Nanobody edits against a bacterial DUF6876 domain-containing protein

Target, a bacterial DUF6876 domain-containing protein: MQTTDINGNTELKTALAGFQGSEQYYRHWLRNIVYTEGVKYLADTAGAYWLIDIVASAQSVPQLKGESFQTWILDVYPDHHAKVYATDGNTTTLYSQEIPYTDFPLDSIKLFLADNVLLLPSEY

Starting nanobody, numbered sequentially rather than by an antibody scheme: QLQLVESGGGLVQAGGSLRLSCTASGSTDIMGWFRQGPGKEREFVAYIIIGVSITYYADSVKGRFTISRDNAKNTLYLQMNSLKSEDTAVYYCAAYDYYTVDKPVWGKGTRVTVSS

The two are predicted to dock like this:
Amino acid sequence: MQTTDINGNTELKTALAGFQGSEQYYRHWLRNIVYTEGVKYLADTAGAYWLIDIVASAQSVPQLKGESFQTWILDVYPDHHAKVYATDGNTTTLYSQEIPYTDFPLDSIKLFLADNVLLLPSEY
Amino acid sequence: QLQLVESGGGLVQAGGSLRLSCTASGSTDIMGWFRQGPGKEREFVAYIIIGVSITYYADSVKGRFTISRDNAKNTLYLQMNSLKSEDTAVYYCAAYDYYTVDKPVWGKGTRVTVSS
Repeated sequence: MQTTDINGNTELKTALAGFQGSEQYYRHWLRNIVYTEGVKYLADTAGAYWLIDIVASAQSVPQLKGESFQTWILDVYPDHHAKVYATDGNTTTLYSQEIPYTDFPLDSIKLFLADNVLLLPSEY
Repeated sequence: QLQLVESGGGLVQAGGSLRLSCTASGSTDIMGWFRQGPGKEREFVAYIIIGVSITYYADSVKGRFTISRDNAKNTLYLQMNSLKSEDTAVYYCAAYDYYTVDKPVWGKGTRVTVSS
């Protein structure tokens, strides 16, 4: 029997790795990005639409304008606080946001934003 | 149907303060304030991602405006301090539910006029 804890979910990780591309795309309510079937699955399953919201909201900051490829990382710590941040592929952190509390089921997740499409690494 | 009722708008002198309220008739995932000044497009002001209590502000209001929410009353507040003439606008409450629509629900708006 698989036990679920705050730092990991083996079933979720396995399902995410199974997404190899996307046949349809979903537009964020701010209308500045779209996201894949894999990202929608993540958001539905983990209750993580707020992560998509953070990515979309951050696109207005000057440091991210003109960055056609961004790596987005969520790290969740044992006390349930988290940090979400973006890099430009040159290891430069361009944006960081502290999250006071989350019950997100994995200890870390990575997403790519490529030409305003938010996707899982397995879909890239 | 989700309904939003704004209140708190009015006439205020530059440098003054106002507090806007918006009560939602049901639960929402995001609530926020947008504004439309004379001859301008509607622009975002501030919003809150309710599930994680994360707030965002437009650069033009950062440090002067504070968004907050009373979860028990489904009521969103916008505290506006150090008001400037360029803050003159109709302020709209908006709410969004991840699962039911791909469009925000909008209130009717409340007018804020900042006199110099």

All structures here are predictions, and every binding outcome is inferred from them, not measured.

1. Q: Binder Tyr47 rests against target Trp29 and Leu30 and hydrogen-bonds to Ser57. What does Tyr47→Trp do? A: Predicted binding is essentially unchanged, so the starting design stays. Tryptophan keeps those contacts and also packs against target Ser57, but the larger ring apparently offers no net benefit.

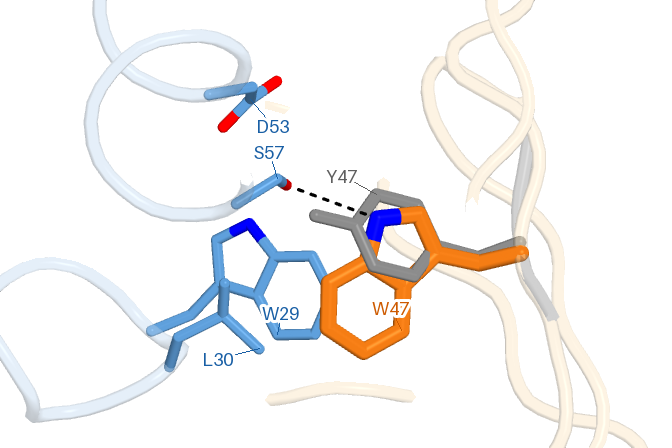
Tyr47→Trp beside target Trp29, Leu30 and Ser57, with the old side chain gray, the new one orange and target residues blue. In every panel, a dashed line is a polar contact in that particular model; the discussion ignores those that don't recur across predictions.

2. Q: Binder Ile30 and Tyr96 both lie against target Trp29. How does Ile30→Tyr + Tyr96→Lys fare? A: It gives a large predicted loss and is dropped. The variant cannot be placed reliably on the target. Changing two neighbors of target Trp29 may spoil the fit around its ring, though neither edit can be blamed alone.

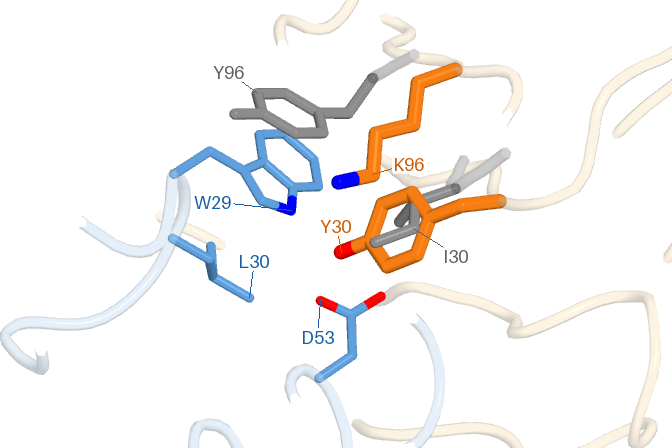
Ile30→Tyr + Tyr96→Lys with target Trp29, Leu30 and Asp53.

3. Q: Binder Gly51 has no consistent target contact, while Tyr96 touches target Trp29. What follows from Gly51→Ala + Tyr96→Arg? A: This variant is expected to be a stronger binder, and both edits are carried forward. Ala51 meets target Trp50, while Arg96 lies against target Tyr49 and forms a salt bridge with Asp53. Binder Tyr98 loses its hydrogen bond to that aspartate. The charge pair, the added methyl group or both probably outweigh the missing bond.

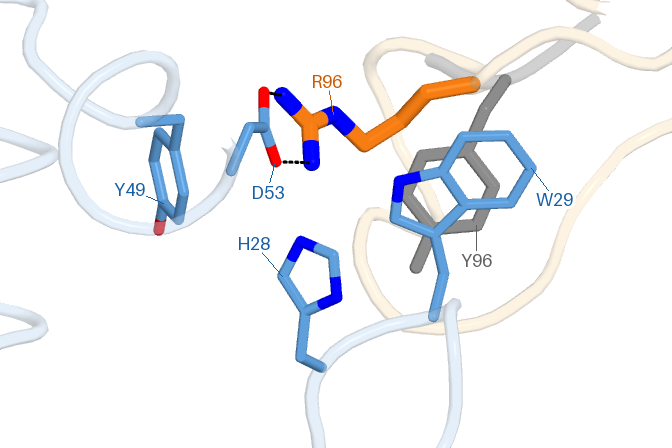
Tyr96→Arg with target Trp29, Tyr49 and Asp53.

4. Q: Binder Ile30 now touches target Trp29 and Asp53, and binder Tyr56 sits against target Ser57 and hydrogen-bonds to Tyr95. What about Ile30→Glu + Tyr56→Asn? A: A large loss is predicted, and neither edit is kept. No trustworthy bound arrangement emerges. Glutamate may be repelled by target Asp53, and asparagine may be too short to replace the tyrosine's contacts.

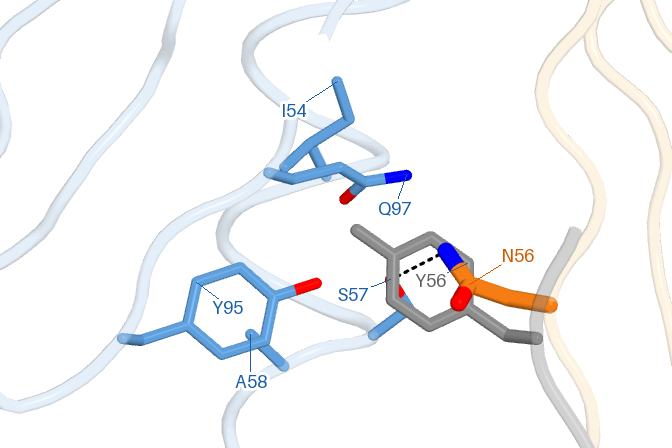
Tyr56→Asn with target Ser57, Ala58 and Tyr95.

5. Q: Binder Pro104 leans on target Trp29. Does Pro104→Ile change anything? A: Predicted binding stays about level, and proline remains. Isoleucine touches the same tryptophan, which suggests that either nonpolar side chain can supply this contact.

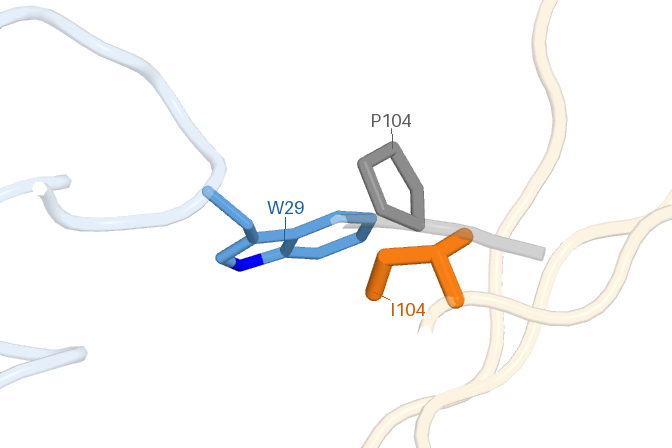
Pro104→Ile next to target Trp29.

6. Q: Binder Val52 packs against target Trp50 and Ile99, while binder Lys103 only grazes target Trp29. What is the effect of Val52→Asp + Lys103→Leu? A: The variant is expected to be a much weaker binder and is set aside. Its position on the target is uncertain. Putting a charge against two hydrophobic side chains is a plausible cause, although the edit at 103 may contribute.

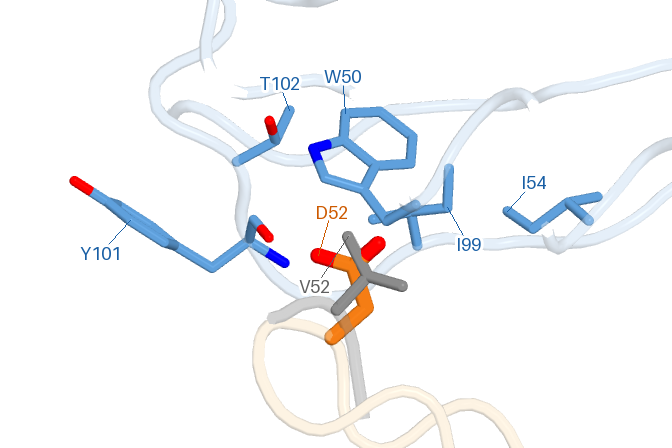
Val52→Asp, overlaid on the earlier design's pose, with target Trp50, Ile54 and Ile99.

7. Q: Binder Tyr47 touches target Leu30 and hydrogen-bonds to Ser57, and binder Asp102 brushes target Arg27 and Trp29. How does Tyr47→Leu + Asp102→Glu compare? A: A large predicted gain makes this the best design so far. Leu47 keeps the contact with target Leu30 but gives up the hydrogen bond. Glu102 reaches target Tyr26 and makes a backbone hydrogen bond with Arg31. Leucine may fit its nonpolar neighbor better, and glutamate's extra length may help seat its loop, but their shares cannot be separated.

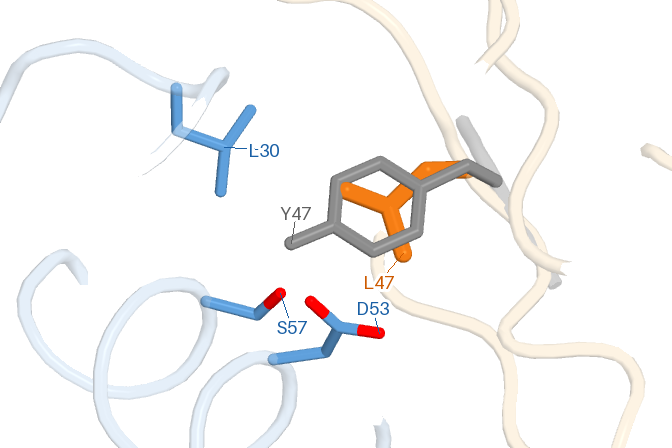
Tyr47→Leu with target Leu30, Asp53 and Ser57.

8. Q: Binder Val52 contacts target Trp50 and Ile99, while binder Arg96 now rests on target Trp29 and pairs with Asp53. What does Val52→Tyr + Arg96→Lys bring? A: It brings a large predicted loss and is discarded. Tyr52 keeps valine's partners, but Lys96 has no salt bridge and hardly reaches target Trp29. Binder Ile49 and Ala51 leave target Trp50, and binder Ala94 leaves target Trp29, although binder Tyr98 gains contacts with target Tyr49, Trp50 and Asp53. Positive charge alone may not replace arginine's broad guanidinium group, and the bulky tyrosine may displace its neighbors.

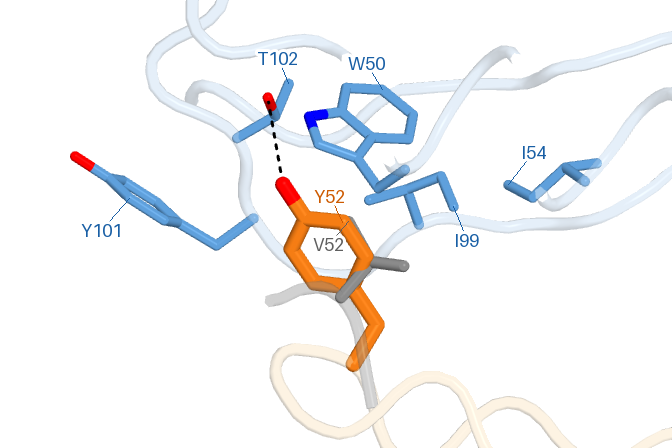
Val52→Tyr with target Trp50, Ile54 and Ile99.

9. Q: Binder Ile30 sits against target Trp29 and Asp53. What happens with Ile30→Trp? A: A much weaker binder is expected, so isoleucine stays. Trp30 touches target Trp29 but no longer Asp53. Binder Ala94 and Arg96 also come off target Trp29, and binder Glu102 comes off target Tyr26. The large ring probably crowds a site where several side chains share one tryptophan.

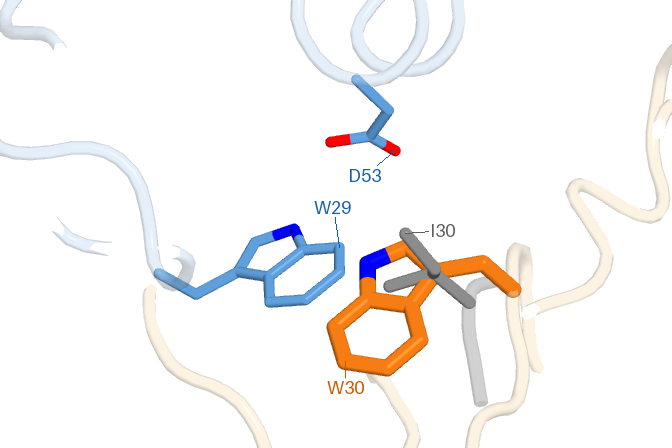
Ile30→Trp beside target Trp29 and Asp53.

10. Q: Binder Val101 lies against target Tyr49. How does Val101→Asp turn out? A: The result is a predicted gain, and the edit is kept. Asp101 itself only skims target Arg27 and Trp29. However, binder Tyr99 and Thr100 now cover target Tyr49, and binder Glu102 hydrogen-bonds to the backbone of target Arg27 while leaving Tyr26. Binder Phe34 loses touch with target Trp29 and Leu30. The benefit seems indirect, with a water-loving residue perhaps encouraging a better arrangement of the loop.

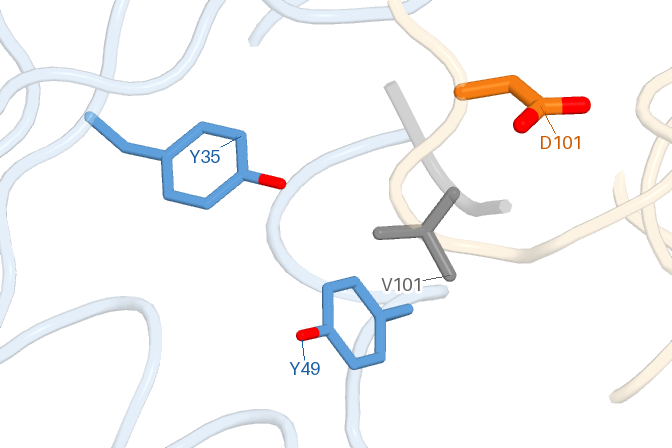
Val101→Asp with target Tyr35 and Tyr49.

11. Q: Binder Leu47 now touches target Leu30 and Ser57, while binder Ser53 has no lasting target contact. What comes of Leu47→Tyr + Ser53→Gly? A: The predicted loss is large, and the best design so far stands. Tyr47 meets target Trp29 and Leu30 and restores the hydrogen bond to Ser57. Yet binder Ala95 loses its backbone hydrogen bond to target Trp29, and binder Tyr56 leaves target Ala58. The ring may nudge other contacts out of place, or glycine may loosen its loop.

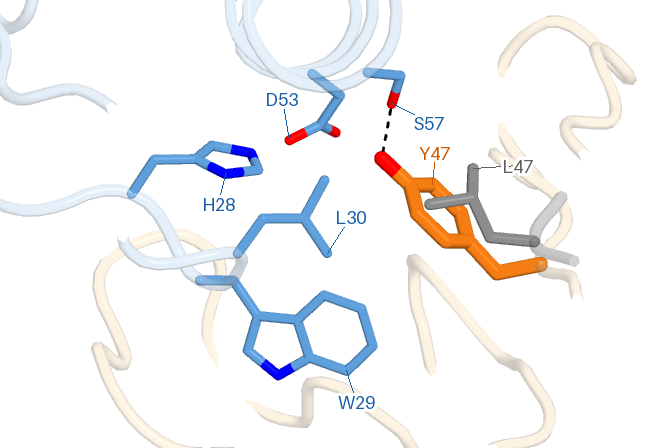
Leu47→Tyr with target Trp29, Leu30 and Ser57.

12. Q: Binder Ile49 nestles against target Trp50, Asp53 and Ile54, and binder Asp101 lightly touches target Arg27 and Trp29. What does Ile49→Phe + Asp101→Gly do? A: This variant is expected to be a far weaker binder and is not kept. The nanobody shifts, with Phe49 on target Asp53, Ile54 and Ser57, and Gly101 just reaching target Tyr49. Binder Leu47 and Ala51 lose their packing, despite new contacts from binder Phe34 and a salt bridge between binder Glu41 and target Arg31. Phenylalanine may be too bulky to fit beside target Trp50, and glycine may unsettle its loop.

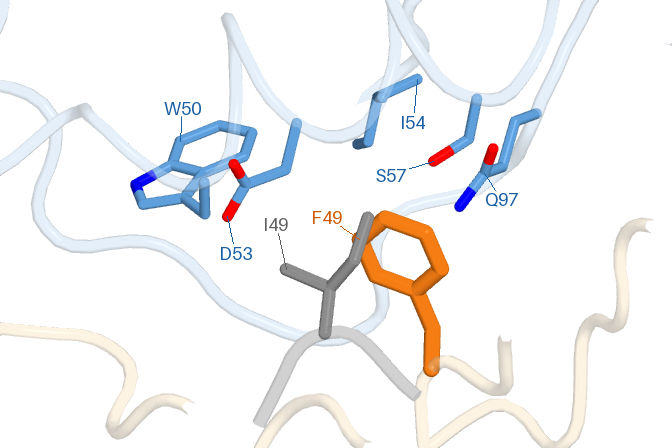
Ile49→Phe with target Trp50, Asp53, Ile54 and Ser57.

13. Q: Binder Val52 touches target Trp50 and Ile99, and binder Ile54 touches target Gln97. How does Val52→Met + Ile54→His fare? A: A large predicted loss rules the pair out. With no dependable model of the complex, the cause is unclear. One possibility is that this patch prefers compact, branched side chains to flexible methionine or the more polar histidine.

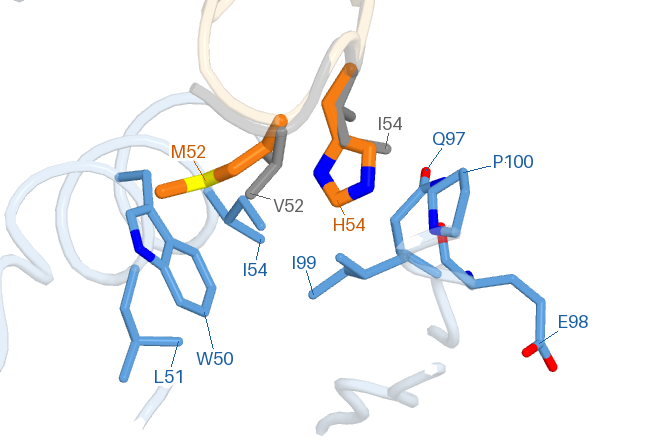
Val52→Met + Ile54→His, overlaid on the earlier design's pose, with target Trp50, Gln97 and Ile99.

14. Q: Binder Leu47 contacts target Leu30 and Ser57, and binder Tyr99 lies on target Tyr49. What about Leu47→Ile + Tyr99→Met? A: The variant is expected to be a weaker binder, so both edits are dropped. Ile47 only grazes leucine's partners and Met99 has no stable target contact, though binder Phe34 picks up target Leu30. Moving the branch point at 47, removing the ring at 99 or both probably loosen the packing.

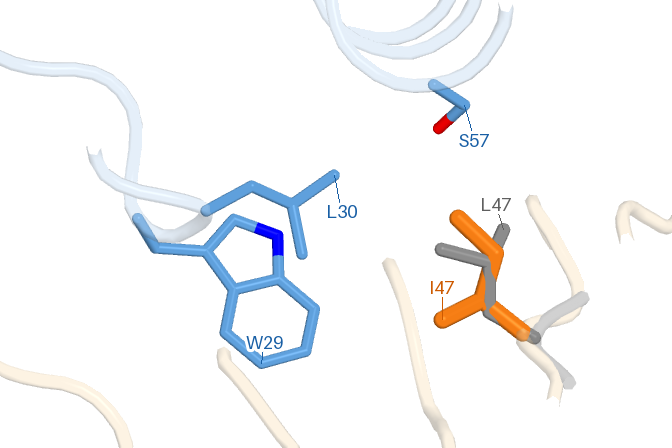
Leu47→Ile with target Trp29, Leu30 and Ser57.

15. Q: Binder Ala94 touches target Trp29. What is the effect of Ala94→Ile? A: This single edit causes a large predicted loss, and alanine stays. Ile94 still meets target Trp29, but that residue loses its backbone hydrogen bond with binder Ala95 and its packing with binder Arg96. Binder Leu47 also leaves target Ser57. New contacts from binder Phe34 and Tyr98 do not compensate, suggesting that the extra bulk disturbs a close fit.

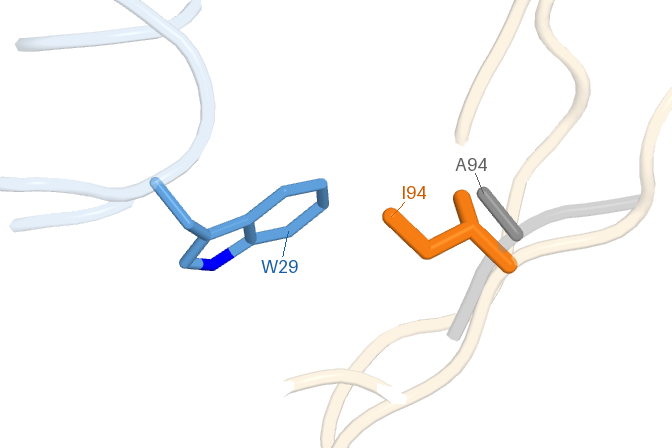
Ala94→Ile next to target Trp29.

16. Q: Binder Val52 rests on target Trp50 and Ile99, with binder Ile54 against target Gln97. What follows from Val52→Phe + Ile54→Lys? A: The prediction is a large loss, and neither edit is adopted. No convincing binding position is found. The ring may be too big for valine's place, or lysine's charge may suit this patch poorly.

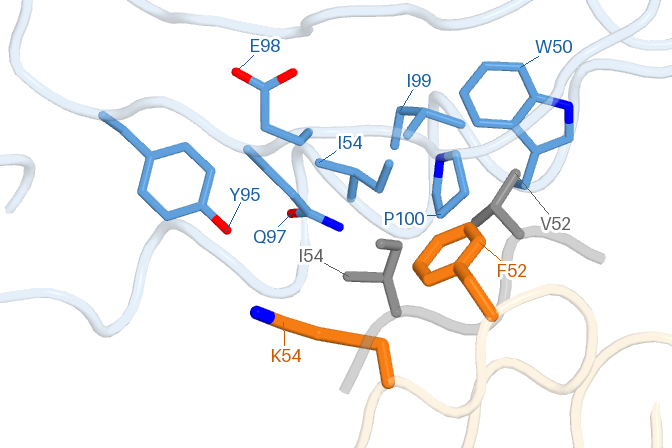
Val52→Phe + Ile54→Lys with target Trp50, Gln97 and Ile99.

17. Q: Binder Lys103 brushes target Trp29 and Arg31, and binder Pro104 packs against that same tryptophan. How does Lys103→Phe + Pro104→Val compare? A: It is expected to be a much weaker binder and is left behind. The bound arrangement is too uncertain for contacts to explain why. Since isoleucine is tolerated at 104 in an earlier design, suspicion falls more on replacing Lys103, but no variant isolates that edit.

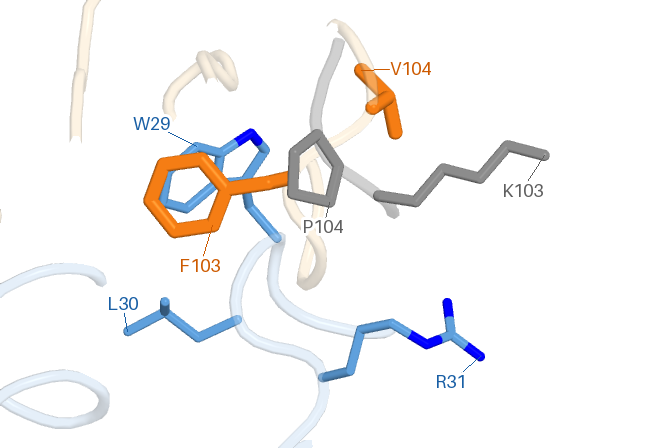
Lys103→Phe + Pro104→Val, overlaid on the earlier design's pose, with target Trp29, Leu30 and Arg31.

The best design overall is variant 10, which carries Tyr47→Leu + Gly51→Ala + Tyr96→Arg + Val101→Asp + Asp102→Glu. Its interface is modelled with confidence, and it is expected to be a much stronger binder than the starting nanobody.

Final sequence: QLQLVESGGGLVQAGGSLRLSCTASGSTDIMGWFRQGPGKEREFVALIIIAVSITYYADSVKGRFTISRDNAKNTLYLQMNSLKSEDTAVYYCAARDYYTDEKPVWGKGTRVTVSS

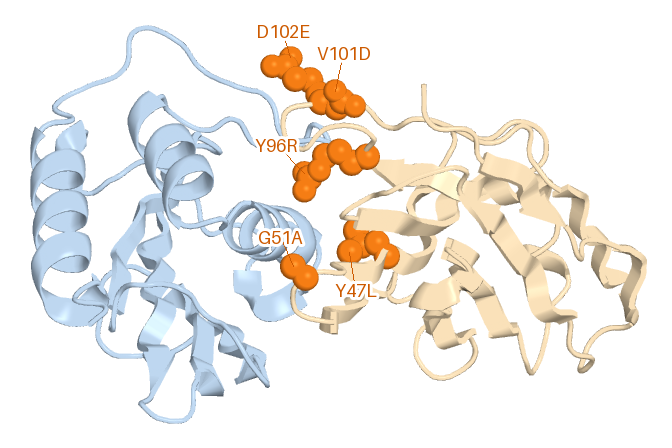
The whole final complex, with the target pale blue, the binder pale orange and side chains that differ from the start as orange spheres.

The predictions favor a binder that fits closely around two target tryptophans. Target Trp29 is surrounded by binder Ile30, Ala94, Arg96 and Pro104, with a backbone hydrogen bond from Ala95. This site appears to want a medium aliphatic side chain at 30, a small one at 94 and a nonpolar one at 104. Arginine at 96 adds a salt bridge to target Asp53. Target Trp50 is met by the compact nonpolar side chains of binder Ile49, Ala51 and Val52.

Around these sites, the favored design places Leu47 against target Leu30 and Ser57, binder Ile54 against target Gln97, and binder Tyr56 where it can hydrogen-bond to target Tyr95. Binder Tyr99 and Thr100 cover target Tyr49, apparently helped by aspartate at 101, while binder Glu102 hydrogen-bonds with target Arg27 and Arg31.

The clearest thing to avoid is extra bulk at binder positions 30 and 94, where single edits give large predicted losses. Paired edits also argue, less directly, against an aromatic ring at 47 or 49, lysine at 96, a charged or larger residue at 52, a polar one at 54 and a hydrophobic one at 103.